# Substitutions in a nanobody against thioredoxin domain-containing protein 17

The target was thioredoxin domain-containing protein 17 from Hymenoptera. Its site comprised one face of a helix, the loop following it and neighboring loops.

Target sequence: MVRCLRLQGYENFLKYVDDLETAESVYILYTGTKLPDTGKSWCPDCVEADPFIEQGFEAAPEETQLIIVEVGDRSFWKDRNCPFRTNPITRLKVLPTLIKWNTEKRLEGDQLLKPELIDMLITEDD

Starting nanobody (VHH): DVQLVESGGGLVQPGGSLRLSCAASESISGINLLAWYRQGPGEQRELVAVIFAGGAANYADSVKGRFTISRDNAKNMVYLLMSNLRPEDTAVYYCNRGEYHPWGQGTQVTVSS

This is the structural model for those sequences.
């Protein structure tokens, strides 16, 4: 079973990854924060991608960890000074973005609607 | 906690190059993220380059194409190769494994004609 953890905001993301062990297979999904009334992200592209991401990680090895980082509300994300956009650790351009931690491999936006790309990211050898 | 000691700073002319070194007191092979930060006069400390355990690196826009971060796990060293230096690169440079760890004394880089 994939270990799944949901984090809120840039500070919690940084604190978490600061303590990560290098031997773990870790993937990070950056997504729009869930709205209280609907339980769904304000980010429609993120909502559309969610089922494909869930399906892709169903088949992942049991040691796999998926960390879901909610970046904040829409106005925070749209700010040019948003730390998720400006900080070199993340340098996000679009939501959703899925990365394999400690690599340059990432899938952005519409790529996350393609099960074959998600499968490749999870199973591809380095 | 691993102690990280910065060195290699100095006075350099615009357009010049420097290589900063960061010596770790213990093995860095298990450390996911190592980074260089800088703090200019009257400014907040900013991250300028990061290198991950897998070798991937990323940079602030202001230094991309001019700075190169690298790590040598066998020697427990992190490096920052700085080229085409500009006066705005003047700062104290710090090596750290994330901003929530203790900071060293840093190494001063001054770019002036």
């Amino acid at each position: 079973m994939v270990r799944c953890l949901r984090l809120q905001g840039y500070e919690n993301f940084l604190k978490y990854v600061d303590d990560l062990e290098t031997a773990e297979s870790v993937y990070i999904l950056y997504t729009g924060t869930k709205l209280p009334d609907t339980g769904k992200s304000w980010c429609p592209d993120c909502v559309e991608a969610d089922p494909f991401i869930e399906q892709g990680f169903e088949a992942a090895p049991e040691e796999t960890q998926l960390i879901i980082v909610e970046v904040g509300d829409r106005s925070f994300w749209k700010d040019r000074n948003c730390p998720f956009r400006t900080n070199p650790i993340t340098r996000l351009k679009v939501l959703p973005t899925l990365i394999k931690w400690n690599t340059e491999k990432r899938l952005e936006g519409d790529q996350l609607l393609k099960p074959e790309l998600i499968d490749m990211l999870i199973t591809e050898d380095d | 906690d691993v102690q990280l000691v910065e060195s290699g700073g100095g006075l350099v002319q615009p357009g010049g190059s420097l290589r900063l070194s960061c010596a770790a007191s213990e093995s860095i092979s298990g450390i996911n993220l190592l980074a260089w930060y800088r703090q200019g006069p009257g400014e907040q400390r900013e991250l300028v380059a990061v290198i991950f355990a897998g070798g991937a690196a990323n940079y602030a826009d202001s230094v991309k194409g001019r700075f190169t971060i690298s790590r040598d796990n066998a020697k427990n060293m992190v490096y920052l190769l700085m080229s085409n230096l500009r006066p705005e690169d003047t700062a104290v440079y710090y090596c750290n494994r994330g901003e929530y760890h203790p900071w060293g004394q840093g190494t001063q880089v001054t770019v002036s004609s």

All structures and binding outcomes were computed from modelled interfaces, not measured. Numbering is sequential along each chain and follows no antibody scheme.

On the target, the site ran from Tyr10 to Asp19 on the helix and through Leu20 to Thr22, with further patches around Pro88, Ile89 and Arg91 and from Trp101 to Glu104. The starting nanobody served as the first working design.

## Alanine 53 to serine

The binder's Ala53, in CDR2, rested against target Thr22. Taken on its own, the change to serine appeared binding-neutral in the prediction and was not kept. Ser53 only grazed target Asn102. Binder Asn32 gained a hydrogen bond to the target's Glu21 backbone, and binder His101 to target Asp19, without evident benefit.

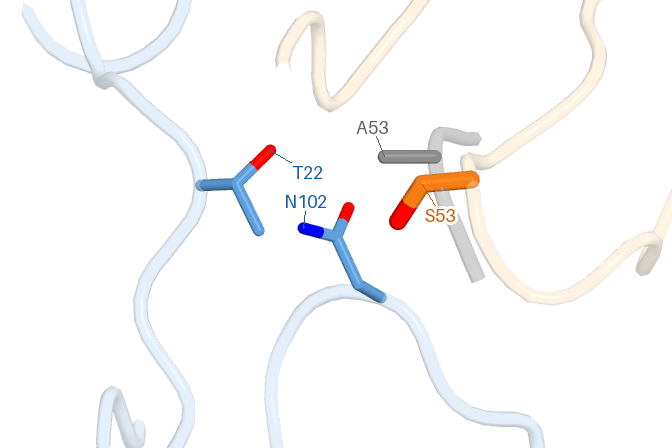
Alanine 53 to serine near target Thr22 and Asn102, with the old side chain gray, the new one orange and target residues blue. Each close-up shows one of several predicted models, with close polar atoms joined by dashes; a bond that most other predictions lack is treated as absent in the text.

## Tyrosine 100 to leucine

Tyr100 in CDR3 lay across Glu11, Leu14 and Lys15 of the target helix. Against the working design, the leucine variant was logged as worse in predicted binding, and tyrosine stayed. No reliable pose emerged. A broad aromatic ring may cover this helix face better than a shorter, branched side chain.

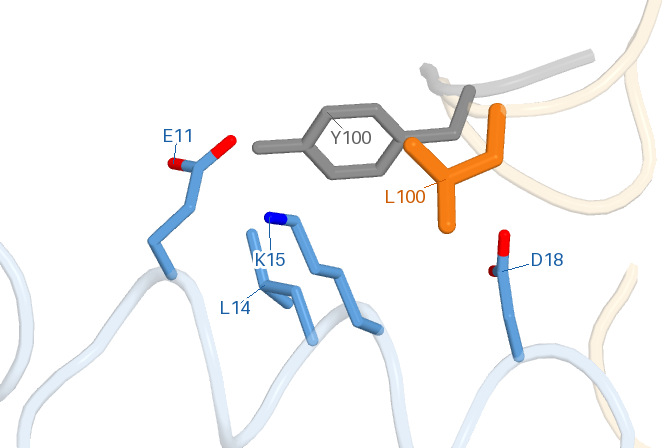
Tyrosine 100 to leucine, with target Glu11, Leu14, Lys15 and Asp18.

## Asparagine 58 to glutamine and tyrosine 59 to methionine

In CDR2, Asn58 sat against target Pro88 and hydrogen-bonded to its backbone, while the Tyr59 backbone bonded to target Arg91. The variant was predicted to bind worse and was dropped. Its placement was uncertain. The longer glutamine may have mispositioned the amide, although the methionine could also have contributed.

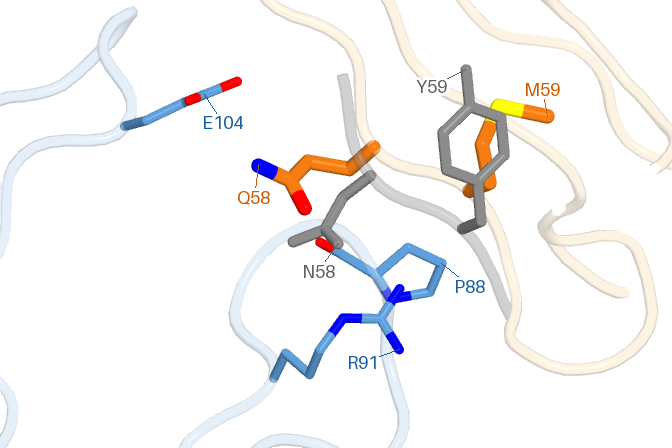
Asparagine 58 to glutamine and tyrosine 59 to methionine, with target Pro88, Arg91 and Glu104.

## Glycine 30 to serine and alanine 56 to arginine

Gly30 in CDR1 scarcely reached target Thr22, and Ala56 in CDR2 touched target Thr103 and Glu104. Relative to the working design, predicted binding improved, and both substitutions were carried forward.

Ser30 formed a backbone-to-backbone hydrogen bond with Thr22, and Arg56 a salt bridge with Glu104. Binder Asn32 gained a hydrogen bond to target Trp101, while binder Phe52 lost contact with target Asn102. Either a better-seated CDR1 or the charge pairing could explain the gain.

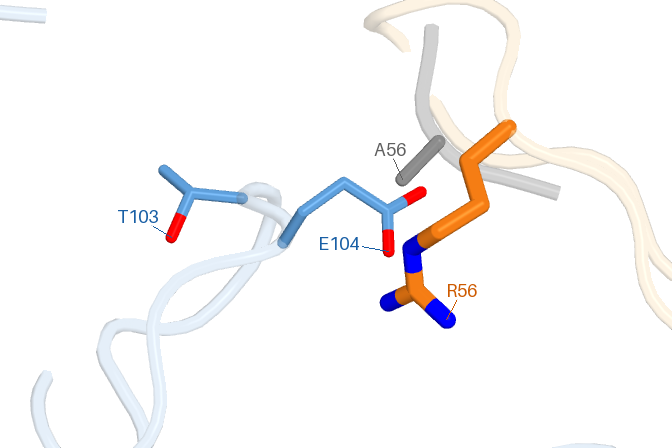
Alanine 56 to arginine, with target Thr103 and Glu104.

## Phenylalanine 52 to methionine and arginine 56 to lysine

Phe52 in CDR2 leaned on target Ile89 and Trp101, and binder Arg56 paired with target Glu104. Predicted binding after the substitutions was far worse than that of the working design, so neither was kept. The complex could not be modelled with confidence. Since lysine preserved the charge, the loss may reflect the missing aromatic ring, arginine's flat guanidinium group, or both.

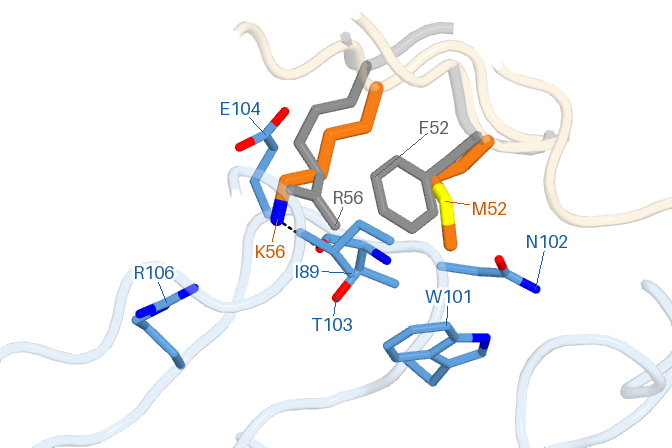
Phenylalanine 52 to methionine and arginine 56 to lysine, with target residues including Ile89, Trp101 and Glu104.

## Asparagine 32 to threonine and alanine 53 to serine

Asn32 in CDR1 contacted target Leu20 and Trp101 and hydrogen-bonded to Trp101 and Asn102. Binder Ala53 still touched target Thr22. The pair boosted predicted affinity and entered the working design.

Thr32 hydrogen-bonded to the target backbone at Leu20 and Thr22 and nestled against Trp101 and Asn102. Ser53 now bonded to Asn102, and binder Phe52 traded its contact with target Ile89 for Asn102. Serine alone had been neutral earlier, so the gain may have come from threonine or from serine's altered surroundings.

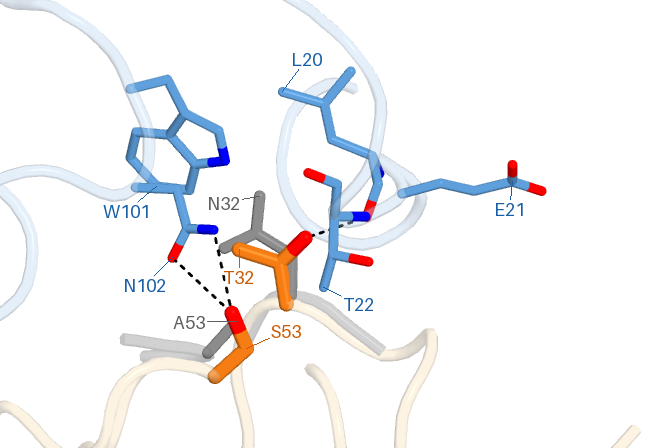
Asparagine 32 to threonine and alanine 53 to serine, with target Leu20, Glu21, Thr22, Trp101 and Asn102.

## Glutamate 99 to tyrosine

Glu99 in CDR3 made only glancing contact with target Tyr10, Leu14 and Asp18. By itself, the change to tyrosine appeared to disfavor modelled binding, and glutamate stayed. Tyr99 merely brushed Asp18. Such marginal contacts did not explain the decline.

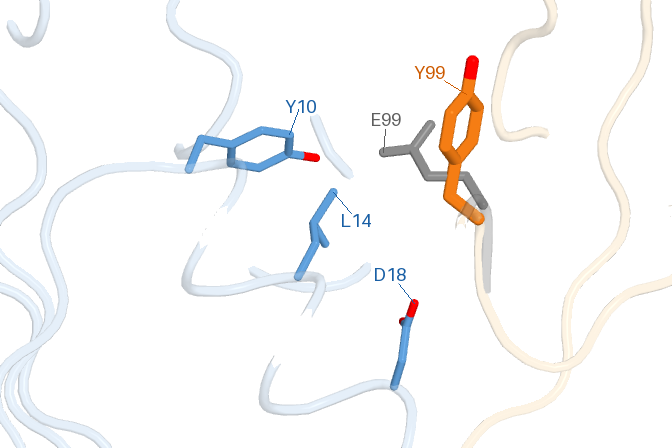
Glutamate 99 to tyrosine, with target Tyr10, Leu14 and Asp18.

## Arginine 56 to lysine and tyrosine 100 to asparagine

Binder Arg56 bonded to the target's Thr103 backbone and paired with Glu104, while binder Tyr100 covered the target helix. The prediction came out far worse than for the working design, and the pair was discarded. No dependable pose was found. Losing the ring at 100 was a plausible cause, given the leucine result, but lysine's share was not isolated.

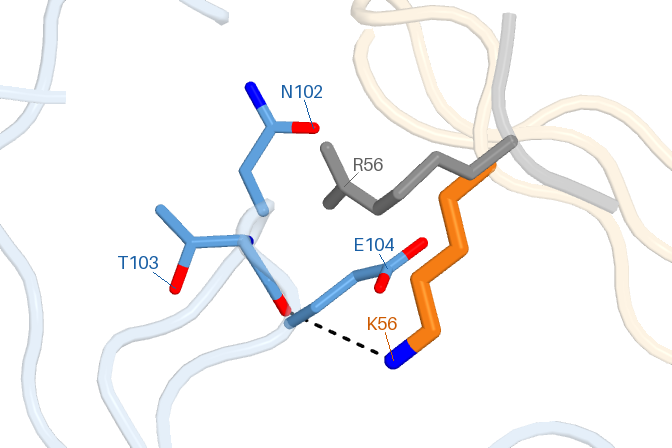
Arginine 56 to lysine, with target Asn102, Thr103 and Glu104.

## Serine 30 to glycine and glycine 98 to tyrosine

Binder Ser30 shared a backbone hydrogen bond with target Thr22, and Gly98 in CDR3 hardly met target Asp18. This variant was expected to bind far worse and was set aside. Its binding geometry remained unresolved. Glycine may have loosened CDR1, or a bulky tyrosine may not have fitted beside the target helix.

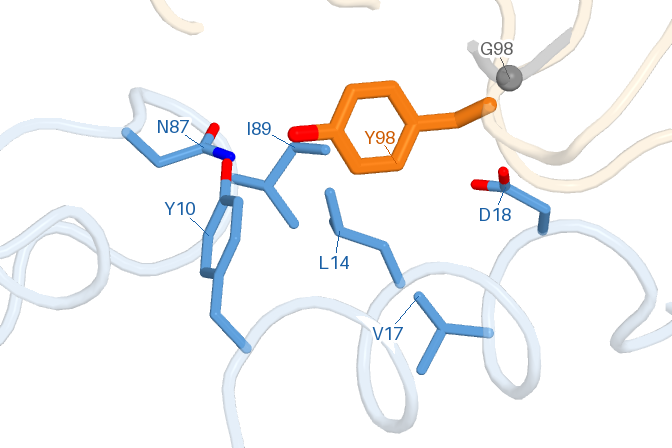
Glycine 98 to tyrosine, laid onto the earlier design's pose, with target residues including Leu14, Val17, Asp18 and Ile89.

## Phenylalanine 52 to isoleucine and serine 53 to tyrosine

Binder Phe52 lay against target Trp101 and Asn102, and its neighbor Ser53 hydrogen-bonded to Asn102. Relative to the working design, computed binding deteriorated sharply, and neither substitution was retained. The new contacts could not be assigned reliably. Isoleucine may have been a poor replacement for the flat ring, and tyrosine may have been too large for serine's place.

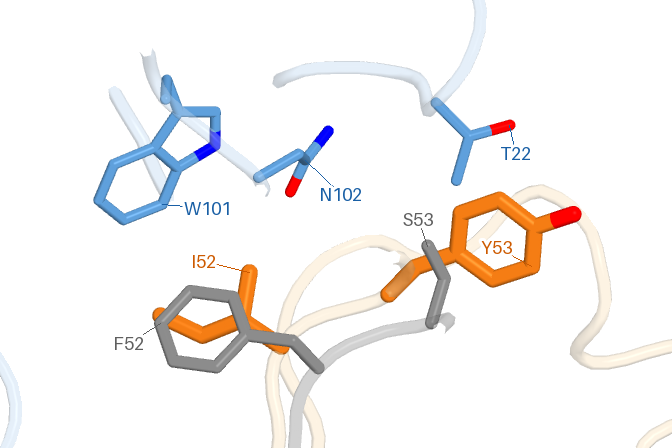
Phenylalanine 52 to isoleucine and serine 53 to tyrosine, with target Thr22, Trp101 and Asn102.

## Asparagine 58 to phenylalanine and tyrosine 59 to tryptophan

Binder Asn58 held the target's Pro88 backbone, and binder Tyr59 reached target Arg91 through its own backbone. Predicted binding with the larger residues was far worse than that of the working design, which stood unchanged. The model gave no trustworthy placement. Phenylalanine cannot supply asparagine's side-chain hydrogen bond, a likely cost, though tryptophan's bulk may also have mattered.

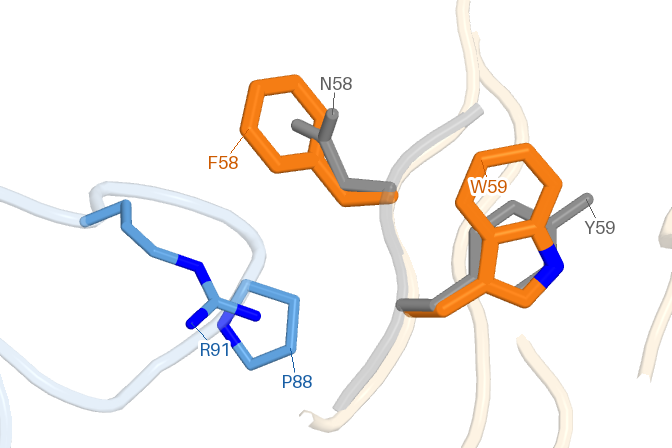
Asparagine 58 to phenylalanine and tyrosine 59 to tryptophan, laid onto the earlier design's pose, with target Pro88 and Arg91.

## Asparagine 58 to leucine and arginine 97 to asparagine

Binder Asn58 bonded to target Pro88, while Arg97 in CDR3 only skimmed target Asp18 and Asp19. The substitutions severely compromised predicted affinity and were dropped. The pose was again uncertain. Leucine is close to asparagine in size but lacks its amide, and removing a positive charge near the aspartates may have added to the loss.

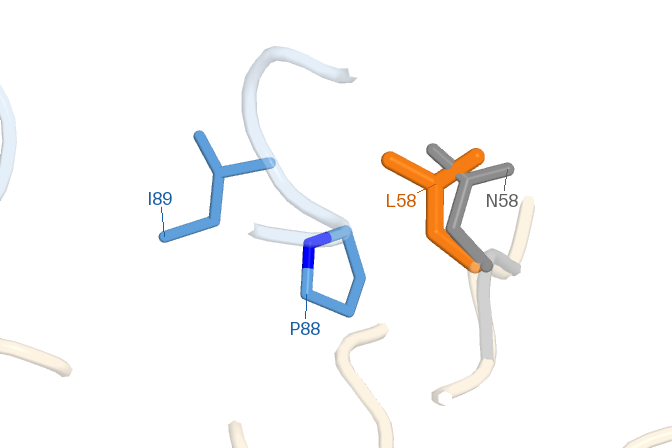
Asparagine 58 to leucine, laid onto the earlier design's pose, with target Pro88 and Ile89.

## Asparagine 58 to arginine

This design changed only binder Asn58, the partner of target Pro88. Taken alone, arginine appeared to strongly disfavor binding in the prediction, and asparagine stayed. No convincing pose resulted. Together with the designs carrying glutamine, phenylalanine and leucine here, this suggested a need for a short polar side chain that meets the Pro88 backbone precisely.

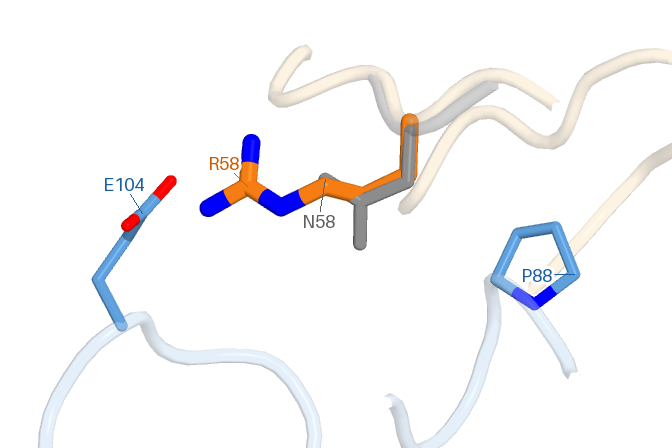
Asparagine 58 to arginine, laid onto the earlier design's pose, with target Pro88 and Glu104.

## Arginine 56 to histidine

Binder Arg56 lay along target Thr103 and Glu104, bonding to the former's backbone and forming a salt bridge with the latter. Against the working design, histidine was logged as better in predicted binding and was adopted.

His56 kept the Thr103 hydrogen bond and fitted against target Asn102, Thr103 and Glu104, while the binder's Ser53 backbone gained a bond to Asn102. The salt bridge thus seemed dispensable, perhaps because a compact polar ring followed this loop more closely.

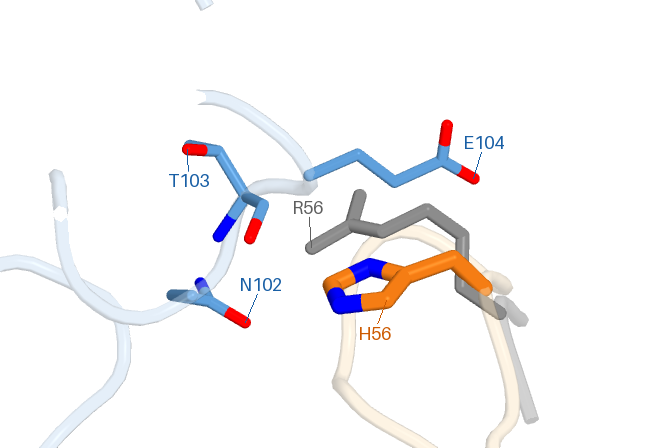
Arginine 56 to histidine, with target Asn102, Thr103 and Glu104.

## Leucine 33 to tyrosine

Leu33 in CDR1 touched the target's hydrophobic Ile89 and Trp101. The tyrosine variant was predicted to bind far better and became the working design.

Tyr33 preserved those contacts and also reached target Asp18, resting against it and forming a hydrogen bond. A ring tipped with a hydroxyl probably suited this nonpolar patch with its acidic rim. Binder Thr32 exchanged its hydrogen bonds to the target backbone at Leu20, Glu21 and Thr22 for close packing there.

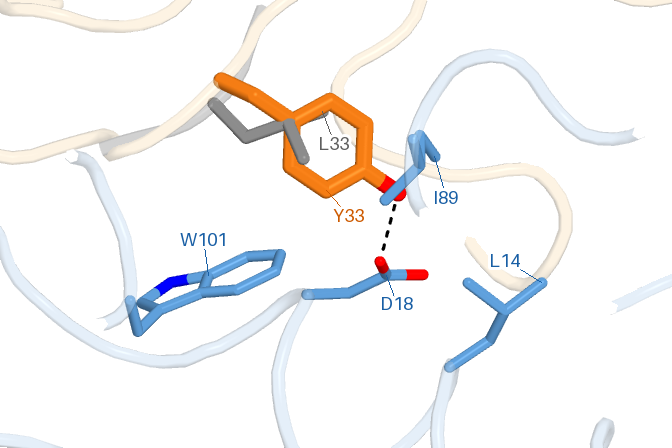
Leucine 33 to tyrosine, with target Leu14, Asp18, Ile89 and Trp101.

## Tyrosine 33 to leucine and tyrosine 59 to proline

Binder Tyr33 spanned target Asp18, Ile89 and Trp101, and the binder's Tyr59 backbone bonded to target Arg91. Relative to the working design, predicted binding deteriorated greatly, so both tyrosines stayed.

Leu33 kept the hydrophobic contacts but lost Asp18, whereas Pro59 preserved the Arg91 bond. Among other shifts, binder Arg97 lost a hydrogen bond to the Asp18 backbone. The preceding design pointed to position 33 as a likely cause, although proline may have carried its own cost.

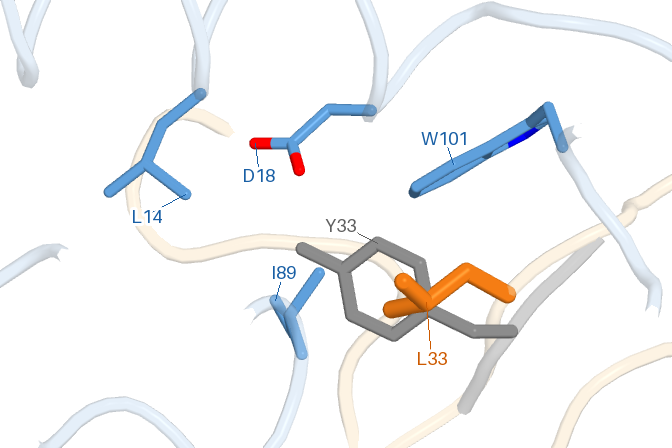
Tyrosine 33 to leucine, with target Leu14, Asp18, Ile89 and Trp101.

## The resulting design and the target's preferences

The best design combined glycine 30 to serine, asparagine 32 to threonine, leucine 33 to tyrosine, alanine 53 to serine and alanine 56 to histidine. Its interface was modelled confidently, and its predicted binding was far better than at the start.

Final sequence: DVQLVESGGGLVQPGGSLRLSCAASESISSITYLAWYRQGPGEQRELVAVIFSGGHANYADSVKGRFTISRDNAKNMVYLLMSNLRPEDTAVYYCNRGEYHPWGQGTQVTVSS

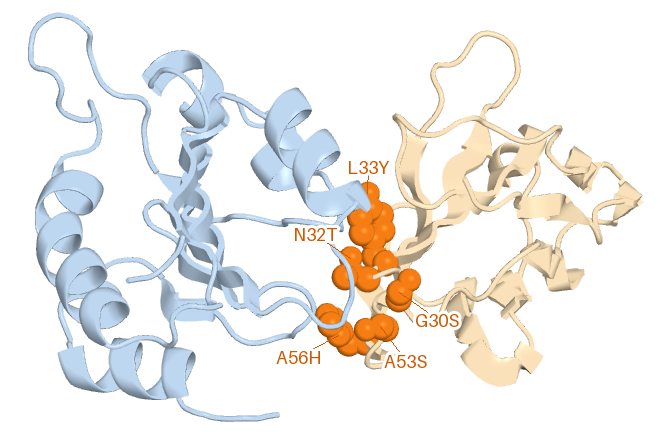
The whole final complex, with the target pale blue, the binder pale orange and side chains that differ from the start as orange spheres.

The predictions most clearly favored tyrosine at binder position 33, linking target Ile89 and Trp101 to Asp18. They also favored asparagine at 58 for the target's Pro88 backbone, tyrosine at 100 across the helix, and a compact histidine at 56 against target Thr103 and Glu104.

Support for small hydroxyl-bearing residues at binder positions 30, 32 and 53, and for the ring of Phe52, came only from paired substitutions. Together these residues met the target loops around Thr22 and Asn102. Binder Leu47 and Val50 covered target Pro88 and Ile89, and binder Asp61 paired with target Arg91, but none was varied.

The predictions argued against replacing binder Asn58, removing the rings at 33 or 100, or putting tyrosine at 99. Less directly, they disfavored aliphatic residues at 52, lysine at 56 and bulk at 53 or 98. Overall, they favored aromatic rings over the target's nonpolar patches and short polar side chains along its loops.